# Mutating a nanobody against a PqqD family protein

The target is a PqqD family protein from Halioglobus sp., and the binder is a 120-residue nanobody. Every structure here is computer-generated, and every effect on binding is predicted from those structures rather than measured.

Target sequence: MPEAESRDRIALSSRLRHRAVGDEGVLVHLDSGRVIVVNEVGLFIIQQLAKPISRADLVQAVVDEFEVGPQEAERDMECFLDELGGEQLLAADATDPVQ

Starting nanobody: QVQLVESGGGLVQAGGSLRLSCAASGSPVSLLTIGWYRQAPGKQREVVATSDRGGRTNYADSVKGRFTISRDNDKNTVDLQMNNLKPEDTADYYCRALRQLTPFASRLYWGQGTQVTVSS

This is the structural model for those sequences.
């Protein structure tokens, strides 16, 4: 049963550009010019975010792809998504359009 | 916010030596993975030497035995000692740092570069 709530979905900011370089990724925010380098797992996550996806599905995708423990994946995902949000690399919440 | 400033470039005769210095601010160098990269005219930027947070170093084959990367935590610098310089070492030299943010992501910083010209 897919979750019906689009507000739980995560998507990349339209201002983010990214490119794979080998098995790593480079992320650039077009407005700030800040550059983030992501490792293989981070690149995979960015690729999954090419379309909106729930946090739970994203964690599961990482667990399935890399055979990591689910609790470790959850913690590391939370830190990663918080950092991307703080760098304004994730799409803004629909209920806060002016920010 | 990490900032990197290179210094020490210049003109030197083949066989000579230069010491480049990368001064970091905004983070202790002990928390950064730092390296020296270079770009000759018309060529892609290439890695020269790197030093990870544990102090492990790696060098491009073309500079092994001639170049040495080192950290000075007190001065908050990462230096590149370049000995037995050759005309093919002529390039803009850039300091690059990665500050780890999460297990999956690091913030990348570049310096503005310093020019090295080796004349025959």
């Amino acid at each position: 049963m897919p979750e019906a709530e689009s507000r739980d979905r995560i998507a990349l900011s339209s201002r983010l550009r990214h490119r794979a370089v080998g098995d790593e990724g480079v992320l650039v925010h077009l407005d700030s010019g800040r550059v983030i380098v992501v490792n293989e797992v981070g690149l995979f996550i960015i690729q999954q975010l090419a379309k909106p996806i729930s946090r739970a599905d994203l964690v599961q995708a990482v667990v399935d792809e890399f055979e990591v423990g689910p609790q470790e994946a959850e913690r590391d995902m939370e830190c990663f998504l918080d950092e991307l949000g703080g760098e304004q690399l994730l799409a803004a919440d629909a209920t806060d359009p002016v920010q | 916010q990490v900032q990197l400033v290179e210094s020490g470039g210049g003109l030197v005769q083949a066989g000579g030596s230069l010491r480049l210095s990368c001064a970091a601010s905004g983070s202790p160098v002990s928390l950064l993975t730092i390296g020296w990269y270079r770009q000759a005219p018309g060529k892609q930027r290439e890695v020269v030497a790197t030093s990870d947070r544990g102090g492990r170093t790696n060098y491009a084959d073309s500079v092994k035995g001639r170049f040495t990367i080192s950290r000075d935590n007190d001065k908050n610098t990462v230096d590149l000692q370049m000995n037995n310089l050759k005309p093919e070492d002529t390039a803009d030299y850039y300091c690059r740092a990665l500050r780890q943010l999460t297990p999956f992501a690091s913030r990348l910083y570049w310096g503005q570069g310093t020019q090295v010209t080796v004349s025959s």

Residues are numbered sequentially along each chain, without an antibody numbering scheme.

The site on the target combines a strand, Val35 to Val38, the adjoining loop residue Asn39, and a helical surface. That surface is hydrophobic around Val41, Gly42, Ile45 and Phe80, and acidic at Asp76, Glu83 and Glu87.

The nanobody meets it with its third binding loop, CDR3. Binder Phe104, Ser106 and Leu108 form backbone-to-backbone hydrogen bonds with target Asn39, Val37 and Val35, respectively, much as neighboring strands do in a sheet. Binder residues 101 to 105 lie against the helices.

## Trial 1: Phe104 to Ile and Arg107 to Lys

With Phe104 to Ile and Arg107 to Lys, predicted binding is severely impaired. Beforehand, the binder's Phe104 rests against target Val41, Gly42, Ile45, Asp76 and Phe80, while its Arg107 forms a salt bridge with target Glu87. The mutant cannot be placed reliably, so its contacts are unknown. Lysine keeps the charge, which suggests that trading a broad ring for a branched side chain is the costlier change, but the pair cannot establish this.

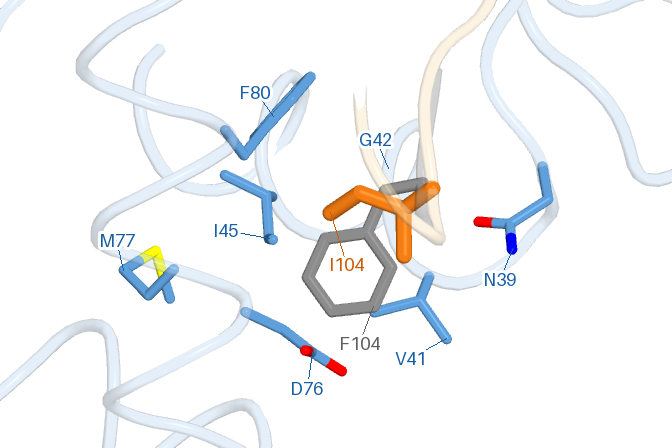
Phe104 to Ile, with the old side chain gray, the new one orange, and target residues including Val41, Ile45 and Phe80 blue. Throughout, dashed lines are the polar contacts of just the one model drawn; a bond that most other predictions lack is treated as absent in the text.

## Trial 2: Thr102 to Gly and Phe104 to Leu

Applied to this binder, Thr102 to Gly with Phe104 to Leu is predicted to be neutral, and the starting design stays. Glycine gives up threonine's packing against target Cys79, Phe80 and Glu83 but hydrogen-bonds to Glu83 through its backbone. Leucine still reaches target Val41, Gly42 and Phe80, though no longer Ile45 or Asp76. Gains and losses may offset each other.

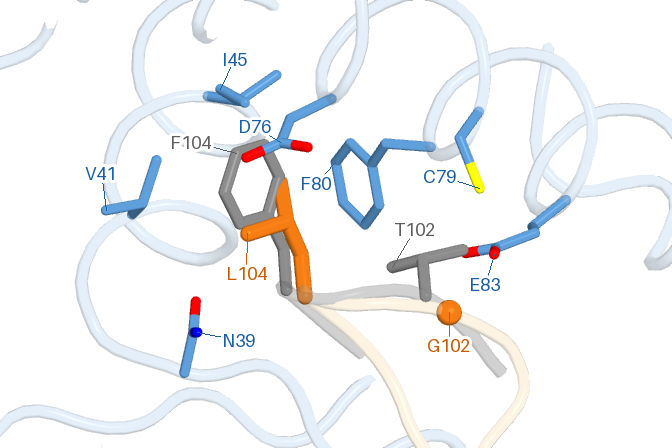
Phe104 to Leu and Thr102 to Gly beside target Val41, Cys79, Phe80 and Glu83.

## Trial 3: Leu101 to Lys and Leu108 to His

If Leu101 to Lys and Leu108 to His are made, binding is likely to be much poorer. The first leucine touches target Glu83, and the second covers target Val35 and Val37. No dependable arrangement emerges for the mutant. Polar replacements may weaken this packing, although either could be responsible.

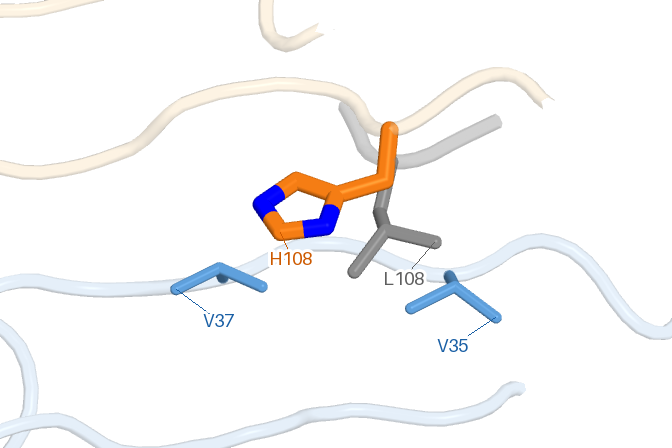
Leu108 to His beside target Val35 and Val37.

## Trial 4: Leu108 to Arg

Think of Leu108 to Arg as a predicted downgrade to binding. Leucine lies over target Val35 and Val37, whereas with arginine the binder's placement becomes uncertain. A long, charged side chain is plausibly a poor partner for valines, whose side chains offer neither a countercharge nor a hydrogen bond.

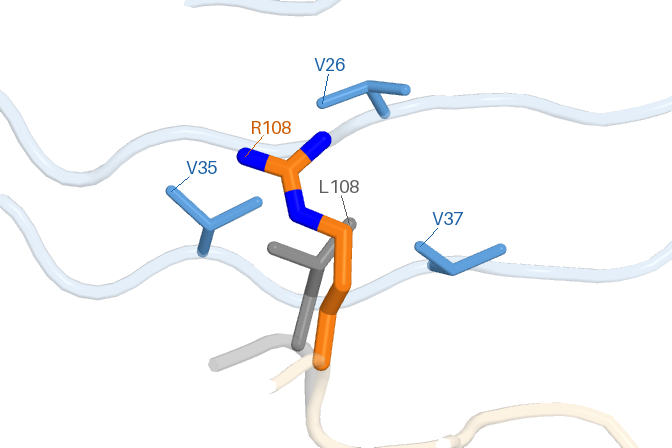
Leu108 to Arg near target Val26, Val35 and Val37.

## Trial 5: Thr33 to Ile

Thr33 to Ile seems binding-neutral in the prediction and is not kept. This position lies in the binder's first loop, CDR1, and neither side chain makes lasting contact with the target, which probably explains the lack of effect.

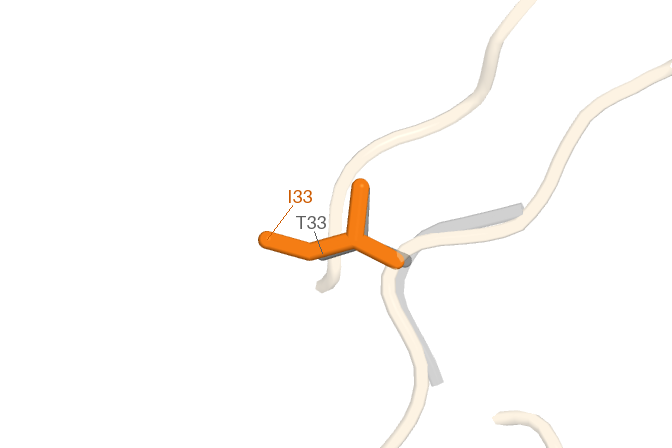
Thr33 to Ile, with no target residue near enough to draw.

## Trial 6: Phe104 to Tyr and Arg107 to Thr

Under Phe104 to Tyr and Arg107 to Thr, predicted binding is improved, making this the best design so far. Tyrosine keeps the ring's packing partners and the backbone bond to target Asn39. Threonine loses the salt bridge to target Glu87 and only grazes the target, but it also removes a positive charge from beside target Arg34. Either the added ring hydroxyl or reduced repulsion could help, though no new hydrogen bond appears.

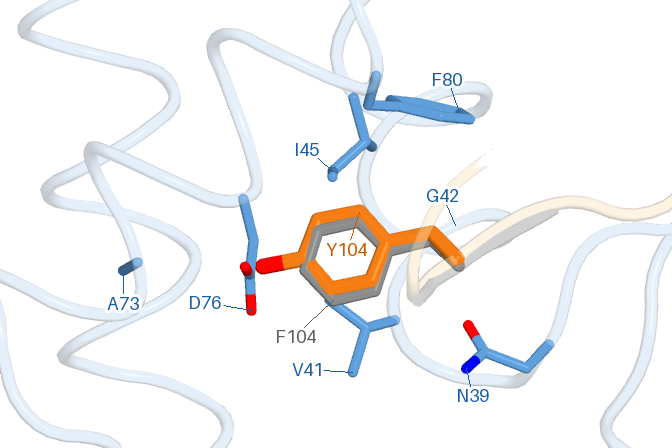
Phe104 to Tyr among target Val41, Gly42, Ile45, Ala73, Asp76 and Phe80.

## Trial 7: Ser106 to Pro

Ser106 to Pro is predicted to be highly detrimental compared with the best design so far. Serine pairs its backbone with target Val37, and the proline variant finds no convincing position on the target. Proline lacks an amide hydrogen and restricts backbone shape, so it probably disrupts the strand pairing.

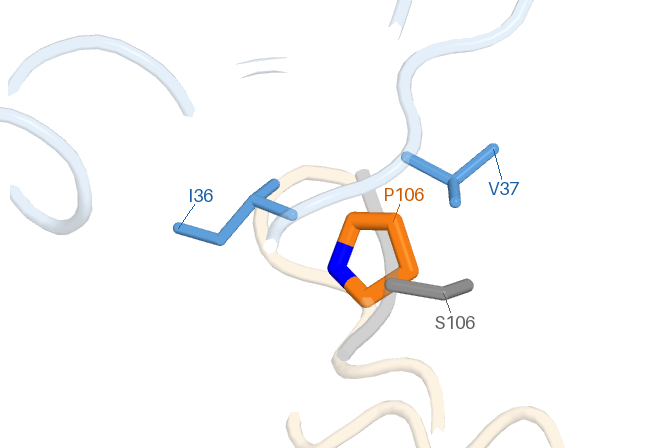
Ser106 to Pro, laid onto the earlier design's pose beside target Ile36 and Val37.

## Trial 8: Arg99 to Glu and Thr107 to Arg

If Arg99 to Glu and Thr107 to Arg are made, binding is likely to be better, and both carry forward. The restored arginine regains target Ile36 and the Glu87 salt bridge, despite again lying near target Arg34. Binder position 99 has no stable target contact before or after, so any contribution may be indirect, perhaps through loop shape. Evidently, threonine at 107 is not needed for a favorable prediction.

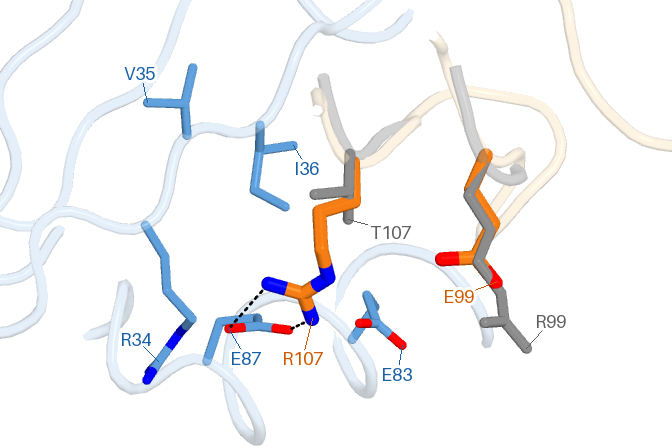
Thr107 to Arg and Arg99 to Glu, with target Arg34, Ile36 and Glu87.

## Trial 9: Leu98 to Val and Ala105 to His

Think of Leu98 to Val with Ala105 to His as a large downgrade to predicted binding. The shorter valine no longer reaches target Val37. Histidine extends beyond alanine's contact with target Phe80 to Ile36, Val38 and Glu83, while binder Leu101 loses its contact with that glutamate. The added bulk may displace neighboring parts of the loop, so touching more residues need not mean fitting better.

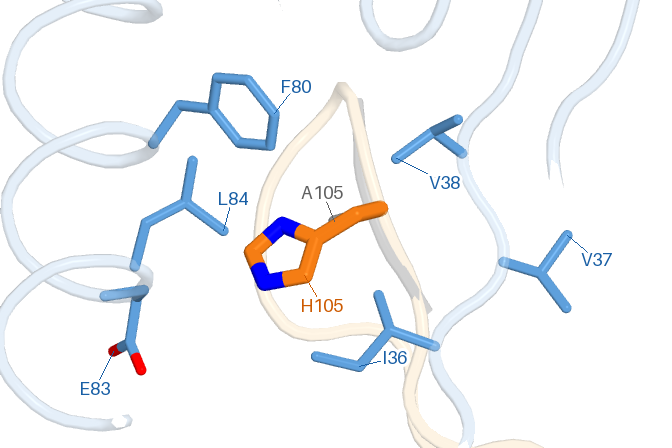
Ala105 to His among target Ile36, Val38, Phe80 and Glu83.

## Trial 10: Ser106 to Leu

Ser106 to Leu seems to hurt modelled binding badly. Leucine keeps the backbone bond to target Val37 and adds packing there, but binder Leu108 loses its backbone bond to target Val35. One reading is that the larger side chain pushes the paired strands out of alignment.

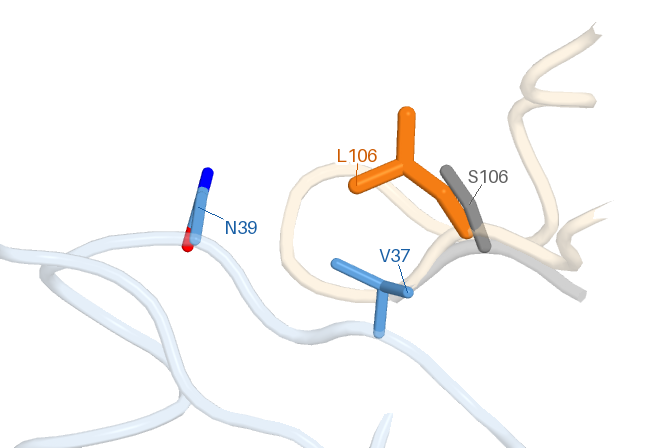
Ser106 to Leu beside target Val37 and Asn39.

## Trial 11: Leu108 to Ala

With Leu108 to Ala, predicted binding is improved, and the mutation joins the best design so far. Alanine only brushes target Val37 and loses both the packing and the backbone bond at target Val35. Elsewhere, binder Arg96 gains a salt bridge with target Glu24. Trimming the side chain may let the binder settle into a position that permits this bridge. Losing the Val35 bond is therefore unlikely to explain trial 10 by itself.

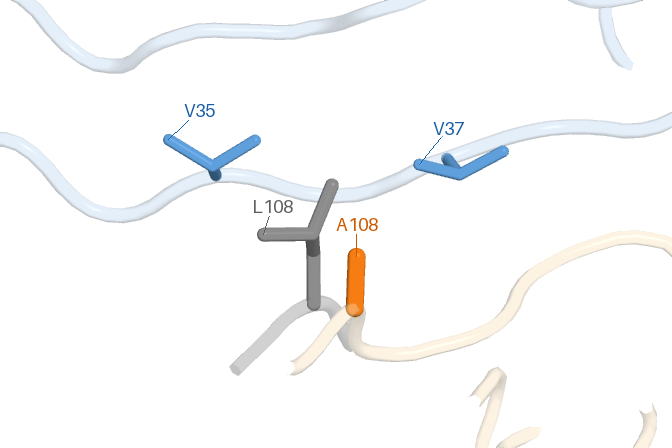
Leu108 to Ala beside target Val35 and Val37.

## Trial 12: Arg96 to Ala and Leu98 to Ile

Applied together, Arg96 to Ala and Leu98 to Ile are predicted to be strongly detrimental. Alanine cannot form the bridge to target Glu24, and isoleucine, which branches closer to the backbone than leucine, loses target Val37. Both losses may matter, but their shares cannot be separated.

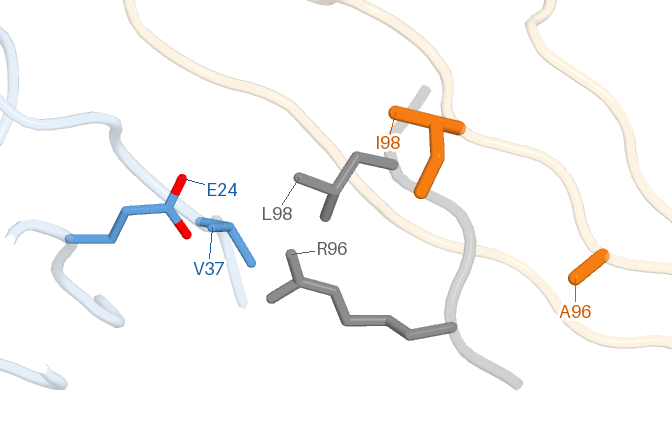
Leu98 to Ile and Arg96 to Ala, with target Glu24 and Val37.

## Trial 13: Pro103 to Tyr

If Pro103 to Tyr is made, binding is likely to be poorer. Tyrosine retains the backbone hydrogen bond to target Asn39 and the packing against Asp76, and binder Ala108 even gains a backbone bond to target Val35. These contacts do not explain the decline. Proline's rigidity may help hold the loop in shape.

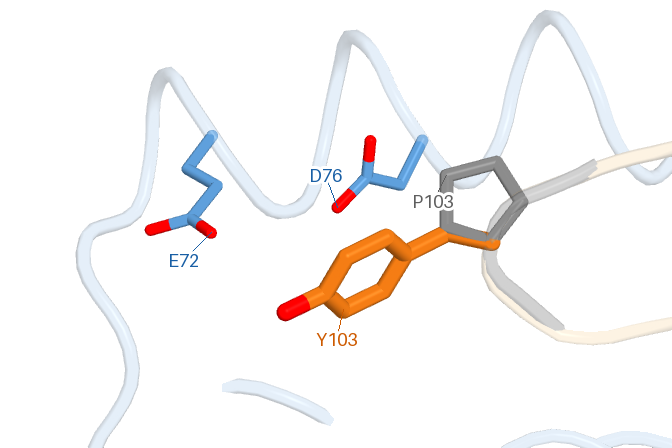
Pro103 to Tyr near target Glu72 and Asp76.

## Trial 14: Leu101 to His and Pro103 to Asn

Leu101 to His with Pro103 to Asn amounts to a predicted downgrade. Histidine adds a hydrogen bond to target Glu83 but loses target Ile36, and asparagine adds one to target Asp76. Meanwhile, binder Arg107 loses its bridge to target Glu87 and lies against target Arg34. The new polar bonds apparently do not repay the lost packing, charge pairing or rigidity.

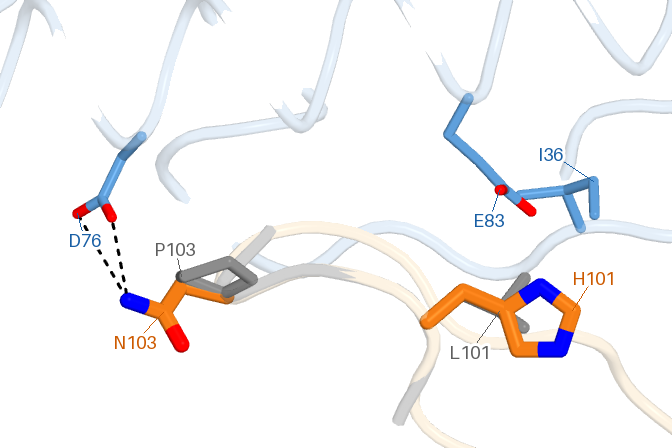
Pro103 to Asn and Leu101 to His, with target Ile36, Asp76 and Glu83.

## Trial 15: Leu101 to Glu and Ser106 to Gln

Leu101 to Glu with Ser106 to Gln seems to hurt computed binding greatly. No trustworthy complex results, so only the old contacts offer clues. Glutamate would put negative charge where leucine touches target Ile36 and Glu83, inviting repulsion. Glutamine would add bulk where serine pairs with target Val37.

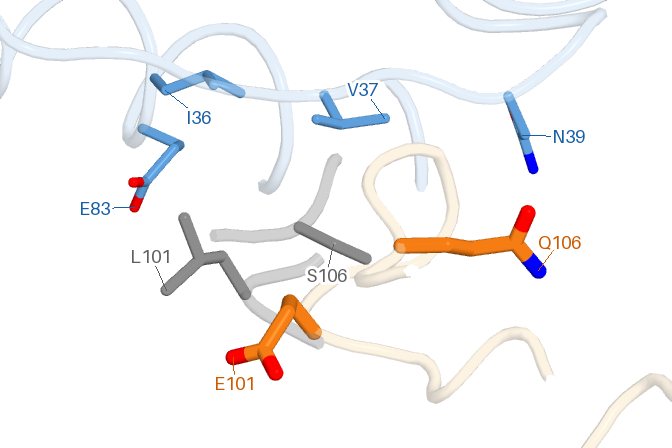
Ser106 to Gln and Leu101 to Glu, with target Ile36, Val37, Asn39 and Glu83.

## Trial 16: Thr102 to Glu

Under Thr102 to Glu, predicted binding is sharply impaired. Threonine sits against target Cys79, Phe80 and Glu83, while the mutant has no well-defined placement. Since glycine is tolerated in trial 2's pair, the likelier problem is adding a larger, negative side chain beside target Glu83, rather than losing threonine.

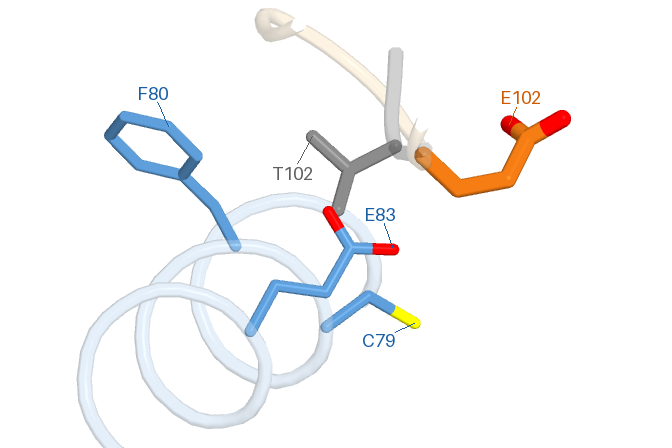
Thr102 to Glu beside target Cys79, Phe80 and Glu83.

## Trial 17: Leu98 to Ile and Pro103 to Arg

Leu98 to Ile with Pro103 to Arg is predicted to be very detrimental. Arginine keeps proline's contacts and adds salt bridges to target Glu72 and Asp76. However, isoleucine again loses target Val37, and binder Arg96 parts from target Glu24. Those losses, perhaps with a more flexible loop, appear to outweigh the new charge pairs.

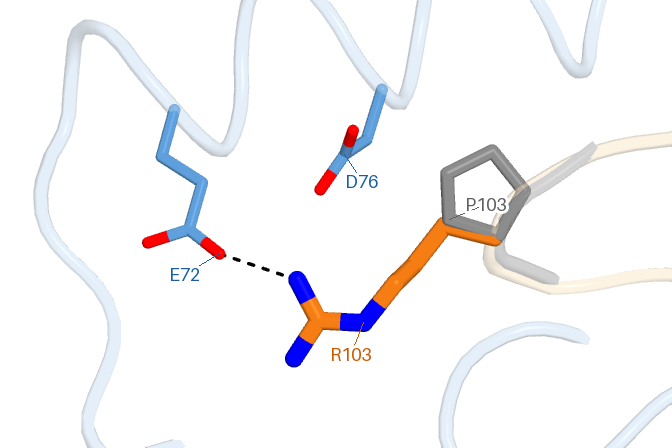
Pro103 to Arg near target Glu72 and Asp76.

## Trial 18: Tyr104 to Arg and Arg107 to Val

If Tyr104 to Arg and Arg107 to Val are made, binding is expected to be far poorer. The new arginine bridges to target Asp76 but loses Gly42 and Ile45, while valine touches target Arg34 and Ile36 and cannot bridge to Glu87. Binder Thr102 and Pro103 also lose some packing. A charged group probably fits the ring's hydrophobic seat badly, although the lost bridge may contribute.

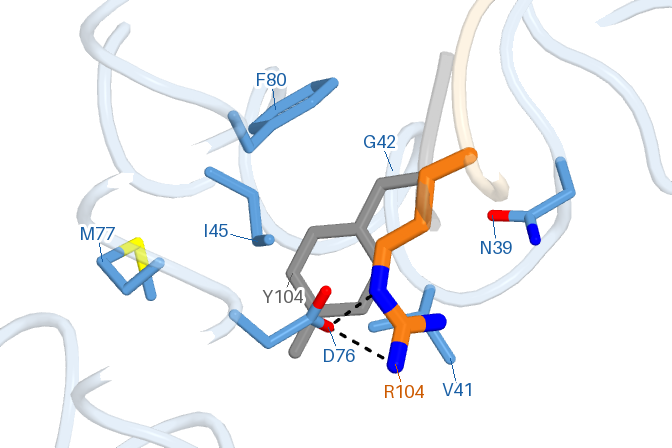
Tyr104 to Arg among target Val41, Ile45, Asp76 and Phe80.

## Trial 19: Tyr104 to Leu and Ala105 to Ser

Think of Tyr104 to Leu with Ala105 to Ser as a downgrade to predicted binding. Leucine keeps most of tyrosine's partners but falls short of target Ile45. Serine still touches target Phe80, now bringing a polar group to a hydrophobic surface. Either change could account for the decline.

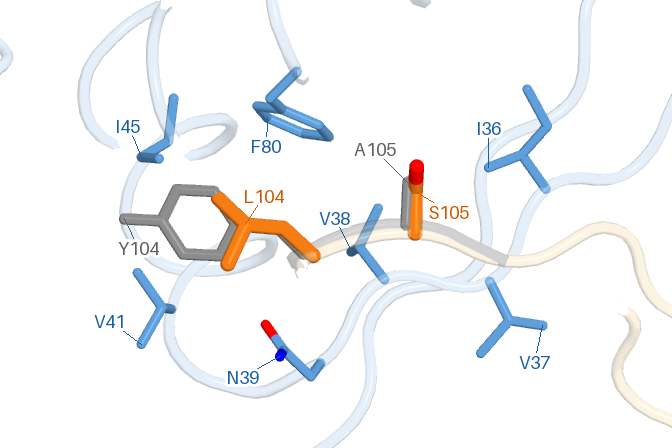
Tyr104 to Leu and Ala105 to Ser, with target Val38, Val41, Ile45 and Phe80.

## The resulting design and what the target favors

The best design overall comes from trial 11. It carries Arg99 to Glu, Phe104 to Tyr and Leu108 to Ala, with Arg107 restored. Its interface is modelled with confidence, and its predicted binding is far better than the starting design's.

Final nanobody: QVQLVESGGGLVQAGGSLRLSCAASGSPVSLLTIGWYRQAPGKQREVVATSDRGGRTNYADSVKGRFTISRDNDKNTVDLQMNNLKPEDTADYYCRALEQLTPYASRAYWGQGTQVTVSS

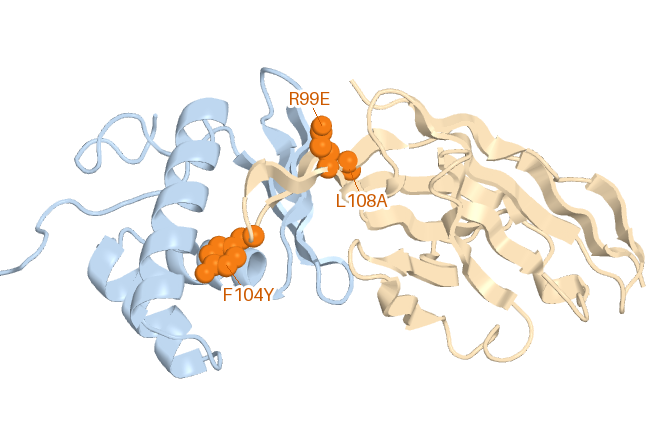
The final complex, with the target pale blue, the binder pale orange, and side chains that differ from the start as orange spheres.

The predictions favor a CDR3 whose backbone pairs with target Asn39 and Val37 through binder positions 104 and 106. An aromatic ring at 104, tyrosine in the best design, reaches target Ile45 as well as Val41 and Phe80, while leucine is tolerated in one combination. Around that ring, the favored binder residues are rigid Pro103, small Ser106 and, on evidence from paired mutations, small Ala105 and hydrophobic Leu98 and Leu101. Binder Arg96 and Arg107 supply salt bridges to target Glu24 and Glu87, and alanine is preferred to leucine or arginine at binder position 108.

The predictions disfavor proline or bulk at binder position 106, negative charge beside target Glu83, and probably branching near the backbone at binder positions 98 and 104. They also argue against adding hydrogen bonds or salt bridges at the expense of the loop's existing fit.